# Designing a minibinder against ribosomal protein bS16

A tryptophan on a strand, amid a surface rich in arginine and lysine, marked the site on bS16, a protein of the small ribosomal subunit from Pseudomonadota.

Target sequence: MALKIRLSRGGSKKRPYYHIVVADARSPRDGRFLERVGAWDPMLPKDKPRVKLNEDRIQHWLNQGAQPTDRVLRFLDAAGLKKRPARNNPHKGEPGKKAQERIAAAKQAAEDAKAAEASA

Starting binder, a helical design of 92 residues: SEEEERIFKMMYIIFMRIKEERREEVERLKKADLDKEDAVDYLEMMLKNGVEEMARKQGAEEILELHRKFMDNEELREDFREAMYQAVFIDQ

Modelled complex:
Amino acid sequence: MALKIRLSRGGSKKRPYYHIVVADARSPRDGRFLERVGAWDPMLPKDKPRVKLNEDRIQHWLNQGAQPTDRVLRFLDAAGLKKRPARNNPHKGEPGKKAQERIAAAKQAAEDAKAAEASA
Amino acid sequence: SEEEERIFKMMYIIFMRIKEERREEVERLKKADLDKEDAVDYLEMMLKNGVEEMARKQGAEEILELHRKFMDNEELREDFREAMYQAVFIDQ
């Protein structure tokens, strides 16, 4: 059984936030989970804690072999619970020329679609 | 490839519709002053949630398949993360 520690969307329609849950990797995202072990509320003011971790419970599940998603792993590393290894695929700086052209074309396509809807 | 470009354009059109439908959430996100990586992670999750909602409400299961093809392409995903950031934080 492969266990994951992953984010699950919660809160209200106008003010969502995220639960950090332990679940079977085969479970649907909105399906069953074994335990809620934290929360991430990105909408709090910057000077408020945005991440809440139940560290004892997280450590327990890590010891049981649960694998955090990369987003969760960033939270665990910041809290000192599990080191995030360096990636061989470092951050790109500015988007390259192909990426810029692809993005520009998509922006044009969206404007065209909006114009077509307005005429219909 | 030509199919990749179609997928990217269609996903961008869908994202722009979700962004408009959820403008209050987007404005709140902008005021939260997250760093770029966190903000884009949030937008990616918002896109996925919005795609699922559109499929349920409109009976448009094709959107789910489009999103699956998109998510299977790492290059498109990385470029799209930049596109979403520009749409929300740069373009006005």

Every complex was modeled, so the structures and binding outcomes were predictions rather than measurements. Each trial mutated the best binder so far, called the reference, and its mutations were carried forward only where stated.

## Trial 1

Phe8Trp with Asp33Lys underperformed the starting design in silico. Tryptophan touched the same target residues as phenylalanine (Arg102, Ile103 and Ala106), while the charge reversal in the binder's loop removed a salt bridge to target Lys46, a plausible cost.

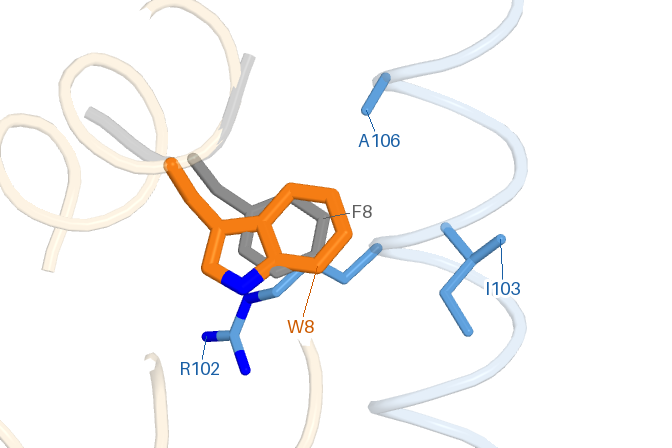
Phe8Trp is shown with the old side chain gray, the new one orange, and target Arg102, Ile103 and Ala106 blue. Each close-up shows one of several predicted models, with close polar atoms joined by dashes; the text counts only contacts that most of the models share.

## Trial 2

Glu74Asn and Leu76Glu, on helix 4, left predicted binding about unchanged. Position 76 gained a salt bridge to target Arg102, but binder Glu75 lost its bridges to Arg102 and Lys98, suggesting an even exchange. Position 74 made no lasting contact.

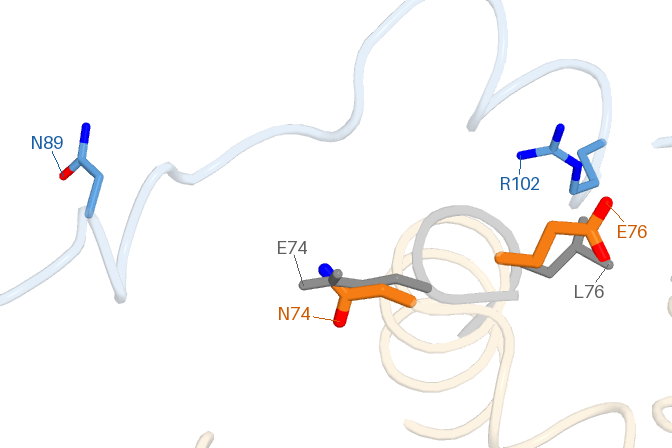
Leu76Glu and Glu74Asn appear with target Asn89 and Arg102.

## Trial 3

Phe8Gln, Asp41Tyr, Met45Trp and Glu82Met were predicted to weaken binding greatly. The binder could not be placed reliably, leaving its new contacts unknown. Possible causes included losing Phe8's packing, losing Asp41's bridges to target Arg71 and Arg74, and crowding target Trp40.

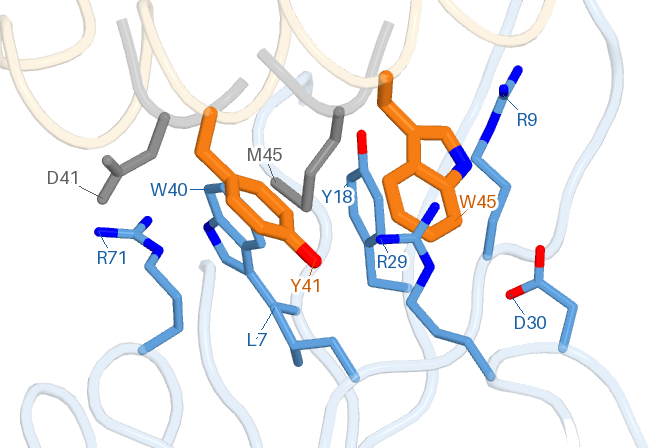
Met45Trp and Asp41Tyr appear with target Tyr18, Trp40 and Arg71.

## Trial 4

Together, Tyr12Ala, Lys48Thr, Glu75Lys and Gln86Met underperformed in silico. Ala12 no longer reached target Lys107 or Ala110, and position 75 lost its salt bridges. Met86 rested against target Gln100, giving up glutamine's hydrogen bond to Lys107. The hold on this target helix probably loosened.

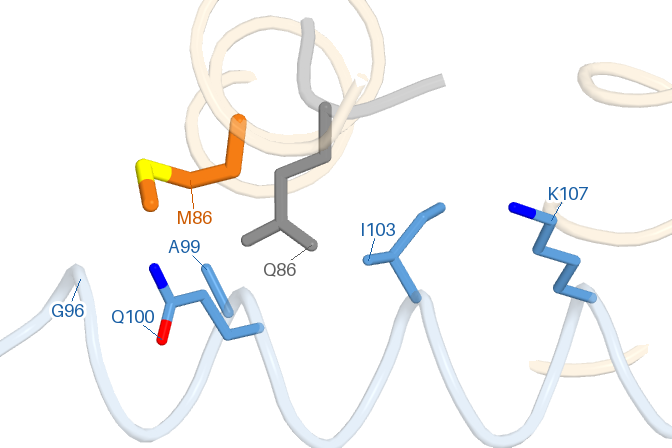
Gln86Met appears with target Gln100, Ile103 and Lys107.

## Trial 5

Weaker binding was predicted for Glu5Lys, Ala32Phe, Lys48Gln and Glu82Met. Position 5 lost its salt bridge to target Arg102, position 32 its backbone hydrogen bond to target Arg50, and position 82 its contact with target Ile103. Any of these could have contributed.

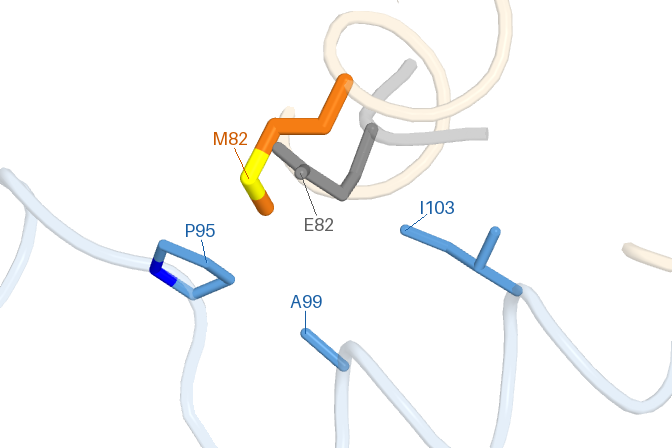
Glu82Met appears with target Pro95, Ala99 and Ile103.

## Trial 6

Glu5Arg and Asp41Glu underperformed the reference in silico. The bridge from position 5 to target Arg102 vanished again. Glu41 kept its charge but no longer bridged target Arg71 and Arg74, suggesting that aspartate's shorter reach fitted better.

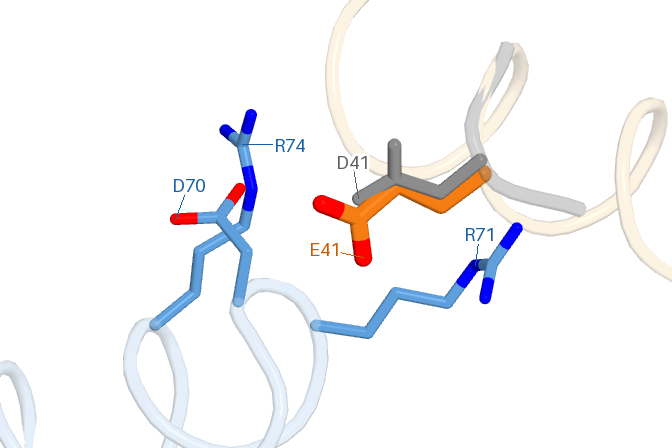
Asp41Glu appears with target Asp70, Arg71 and Arg74.

## Trial 7

The combination of Phe8Trp, Arg28Gln, Glu37Gln and Glu82Leu was predicted to weaken binding. Trp8 again kept phenylalanine's partners, but neutral Gln37 could not form a salt bridge with target Arg74, and Leu82 missed target Ile103. Tryptophan's own effect remained unresolved.

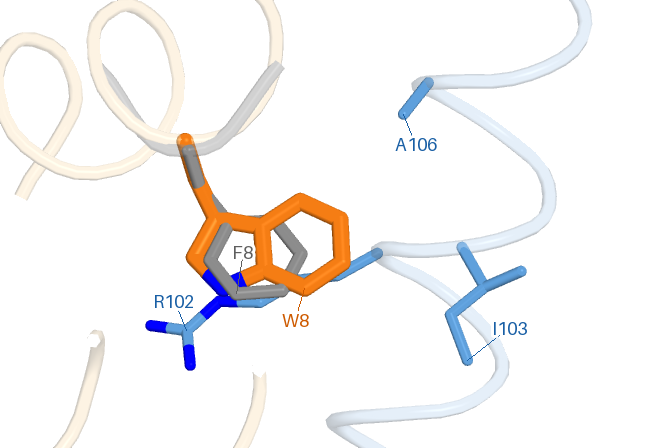
Phe8Trp appears with target Arg102, Ile103 and Ala106, the old binder overlaid on the new pose.

## Trial 8

Lys9Ile, Glu74His, Leu76Ala and Asp79Thr roughly matched the reference in silico. Ala76 only grazed target Arg102, and position 79 lost its salt bridge to that arginine. New packing between Thr79 and target Ile103 may have compensated.

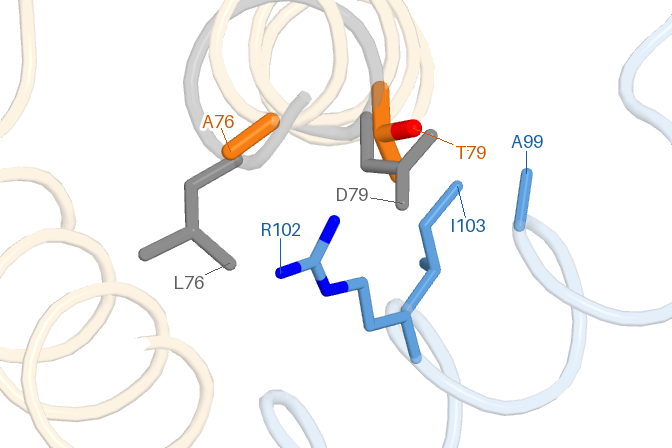
Asp79Thr and Leu76Ala appear with target Ala99, Arg102 and Ile103.

## Trial 9

Glu5Tyr with Phe8Glu underperformed by a wide margin in silico, and no trustworthy pose emerged. Phe8 had covered target Ile103 and Ala106, a nonpolar patch ill suited to a charge. As in trial 3, this hinted at a need for hydrophobic bulk, although neither trial isolated position 8.

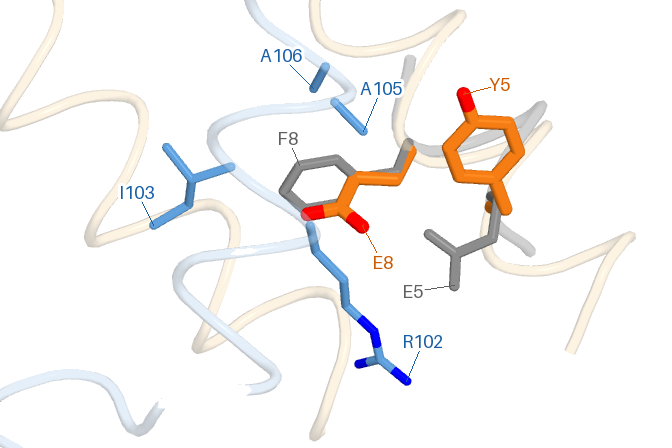
Phe8Glu and Glu5Tyr appear with target Arg102, Ile103 and Ala106.

## Trial 10

Ala32Tyr and Tyr42Asp were predicted to weaken binding. On helix 2, Tyr42 had lain against target Tyr18, Pro42 and Met43, whereas aspartate offered only a hydrogen bond to Tyr18. Binder Tyr32 reached Pro42 but lost the backbone hydrogen bond to target Arg50, so it apparently could not make up the difference.

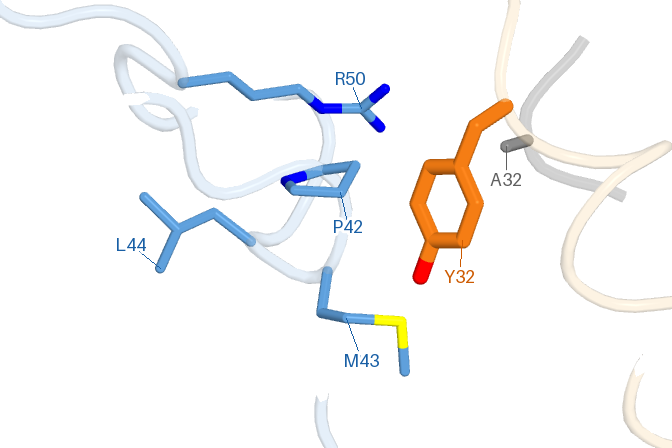
Ala32Tyr appears with target Pro42, Met43 and Arg50.

## Trial 11

Arg28Gln and Glu75Gln made little difference to predicted binding. Gln28 preserved arginine's contacts with target Met43 and the backbone of target Lys14. Position 75 lost its salt bridges, which therefore seemed dispensable.

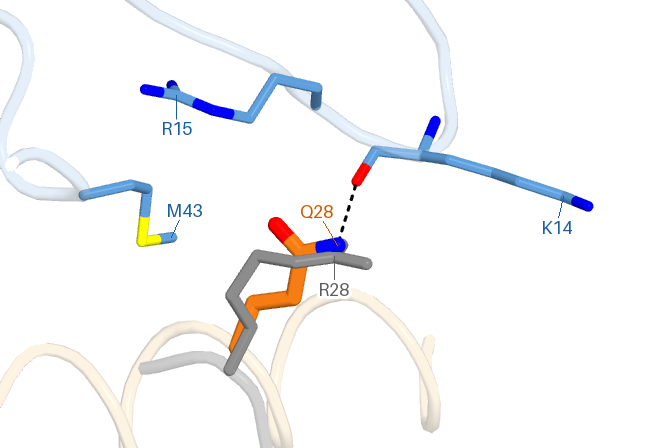
Arg28Gln appears with target Lys14, Arg15 and Met43.

## Trial 12

Arg28Met and Lys48Glu outperformed the reference in silico, and both were carried forward. Met28, on helix 1, exchanged a hydrogen bond for packing along target Lys14 and Arg15 while still touching Met43. On helix 2, Lys48 had faced the like charge of target Arg29, and glutamate formed a salt bridge instead. Both mutations removed positive charge near a basic surface, a likely benefit.

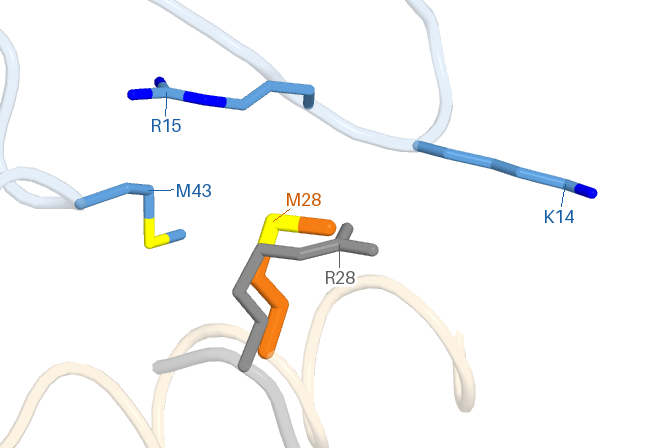
Arg28Met appears with target Lys14, Arg15 and Met43.

## Trial 13

Glu25His, Leu29Val, Ala32Gln and Leu34Pro underperformed the new reference in silico. His25 engaged target Lys14 at the expense of a salt bridge to target Arg9. In the loop, Pro34 largely lost leucine's packing against target Pro42 and Arg50, probably adding to the cost.

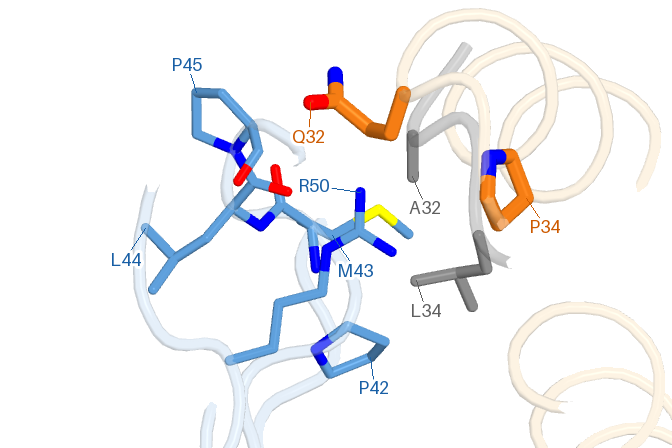
Ala32Gln and Leu34Pro appear with target Pro42, Met43 and Arg50.

## Trial 14

Asp38His and Phe70Leu were predicted to strengthen binding and entered the reference. On helix 2, Asp38 had bridged target Arg71, whereas histidine lay against target Trp40 and Phe75. Ring packing plausibly outweighed the lost charge pair. Position 70, on helix 3, had no steady contact but could have acted indirectly.

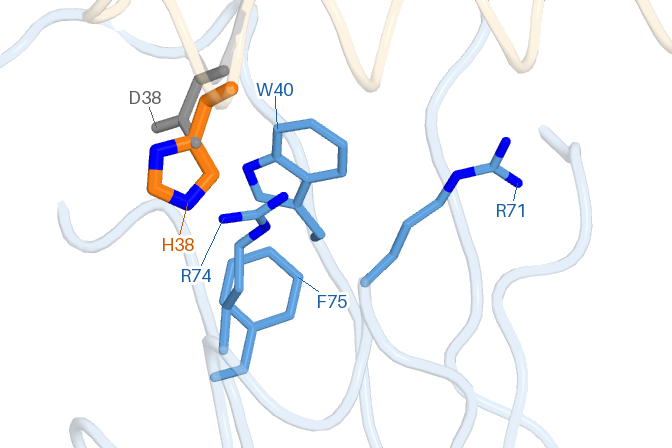
Asp38His appears with target Trp40, Arg71, Arg74 and Phe75.

## Trial 15

Much weaker binding was predicted for Glu24Trp, Met45Tyr, Arg81Gln and Glu82Tyr. Tyr45 kept methionine's contacts with target Leu7 and Tyr18 but lost Trp40 and Arg71, and binder His38 lost its aromatic partners. A rigid ring may have fitted poorly where flexible methionine had sat.

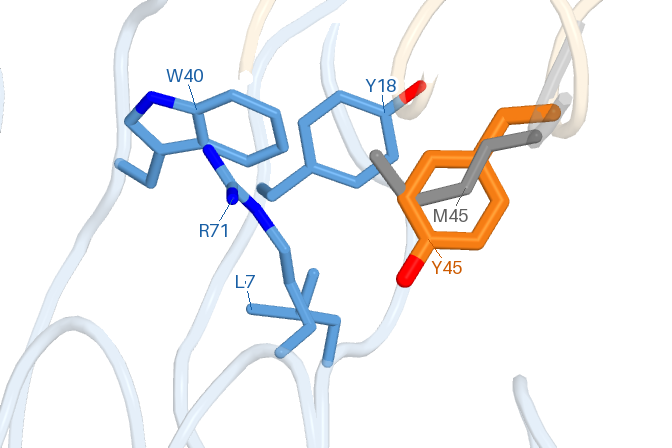
Met45Tyr appears with target Leu7, Tyr18, Trp40 and Arg71.

## Trial 16

With Glu4Ala, Lys9Ile, Asn49Glu and Leu66Ile, the binder outperformed the reference in silico and replaced it. Asn49, on helix 2, had already touched target Arg9. Glutamate added a salt bridge there, plus packing and a hydrogen bond with target Tyr18. This seemed the likeliest source of the gain, though it was not isolated: Ile9 touched only target Ala106, and Ala4 and Ile66 made no steady contact.

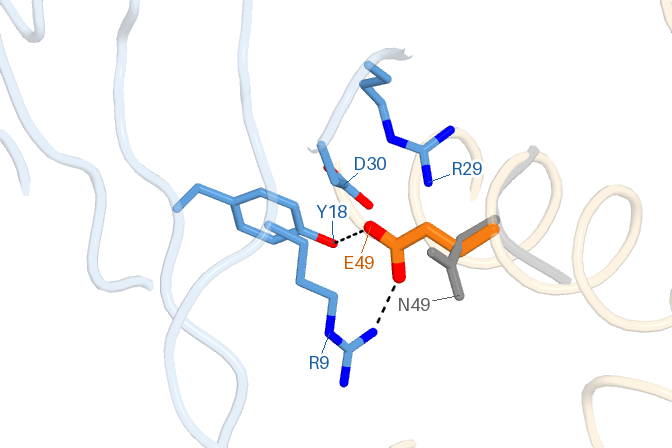
Asn49Glu appears with target Arg9, Tyr18, Arg29 and Asp30.

## Trial 17

Glu5Asp, Arg17Lys, Leu34Met and Glu49Asp underperformed heavily in silico. Both aspartates kept their salt bridges, but Lys17 lost the bridge to target Glu117, Met34 left target Arg50, and binder Glu25 no longer bridged target Arg9. These losses only partly explained so large a drop from conservative mutations.

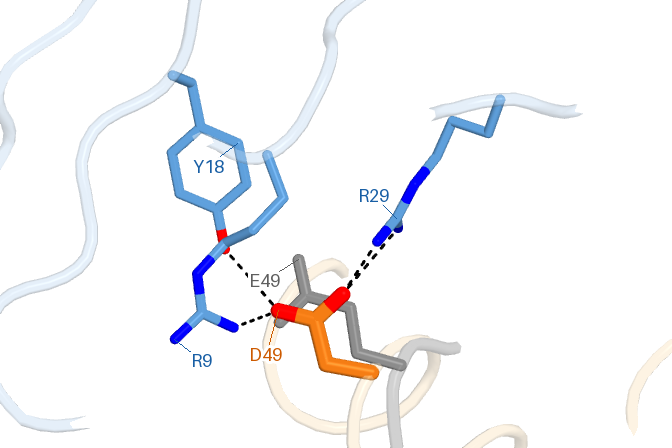
Glu49Asp appears with target Arg9, Tyr18 and Arg29.

## Trial 18

Asp33Gly and His38Asp were predicted to weaken binding. Glycine removed the loop's salt bridge to target Lys46. His38, by then resting on target Arg74 and Phe75, gave way to an aspartate that only bridged Arg74. This agreed with trial 14 in suggesting that packing suited position 38 better than charge.

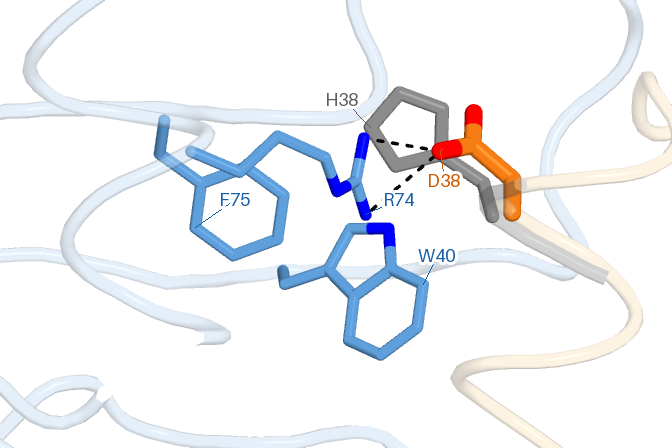
His38Asp appears with target Trp40, Arg74 and Phe75.

## Trial 19

Leu34Met, Tyr42Val, Asp79Glu and Asp91Glu sharply weakened predicted binding. The smaller Val42 no longer reached target Tyr18 or Met43, and Met34 again left target Arg50. Both lengthened acids kept their salt bridges, but position 79 lost a hydrogen bond to target His91, and binder Glu37 lost hold of target Arg74. Several losses probably added up.

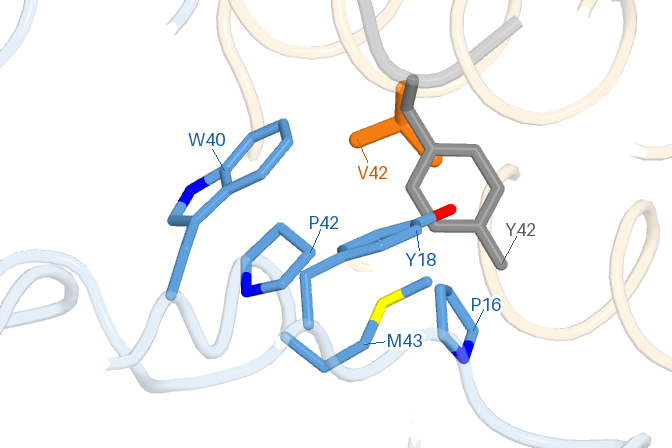
Tyr42Val appears with target Pro16, Tyr18, Trp40, Pro42 and Met43.

## The final design

The best design came from trial 16 and far outperformed the start in silico, with a confidently modeled interface. It carried Glu4Ala, Lys9Ile, Arg28Met, Asp38His, Lys48Glu, Asn49Glu, Leu66Ile and Phe70Leu.

Final sequence: SEEAERIFIMMYIIFMRIKEERREEVEMLKKADLDKEHAVDYLEMMLEEGVEEMARKQGAEEILEIHRKLMDNEELREDFREAMYQAVFIDQ

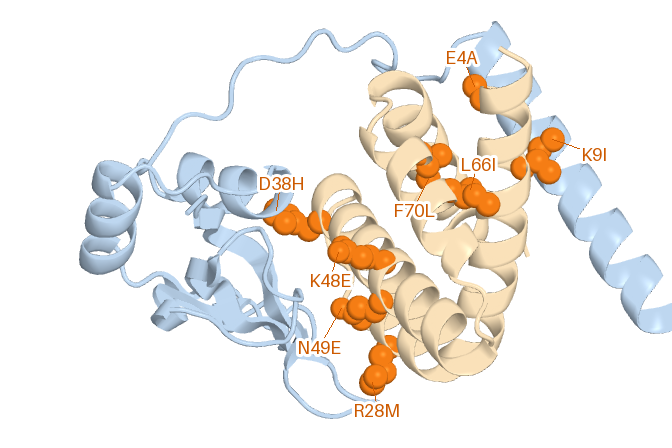
The final complex is shown with the target pale blue, the binder pale orange, and side chains that differ from the start as orange spheres.

## What the target wanted from a binder

Because mutations came in groups, preferences at single positions remained inferences. The predictions favored acids facing the target's basic residues: Glu48 at Arg29, Glu25 and Glu49 at Arg9, Asp33 at Lys46, Glu37 and Asp41 at Arg74, and Glu5 at Arg102. Binder Arg17 made the reverse pairing with target Glu117.

They also favored packing in two regions. Around the target's Trp40 and its neighboring loops, the binder did best with aromatic Tyr42 and His38, flexible Met45 and Met28, and aliphatic Leu34. Along the target helix bearing Ile103 and Ala106, it did best with the rings of Phe8 and Tyr12, while positions 74 to 76 tolerated several changes.

The predictions argued against polar residues at binder position 8, small ones at 12 or 42, bulky rings at 45, and positive charges at 5, 33 or 48. Even swaps that preserved charge or hydrophobicity appeared in designs predicted to bind more weakly, so length and shape seemed to matter alongside chemistry.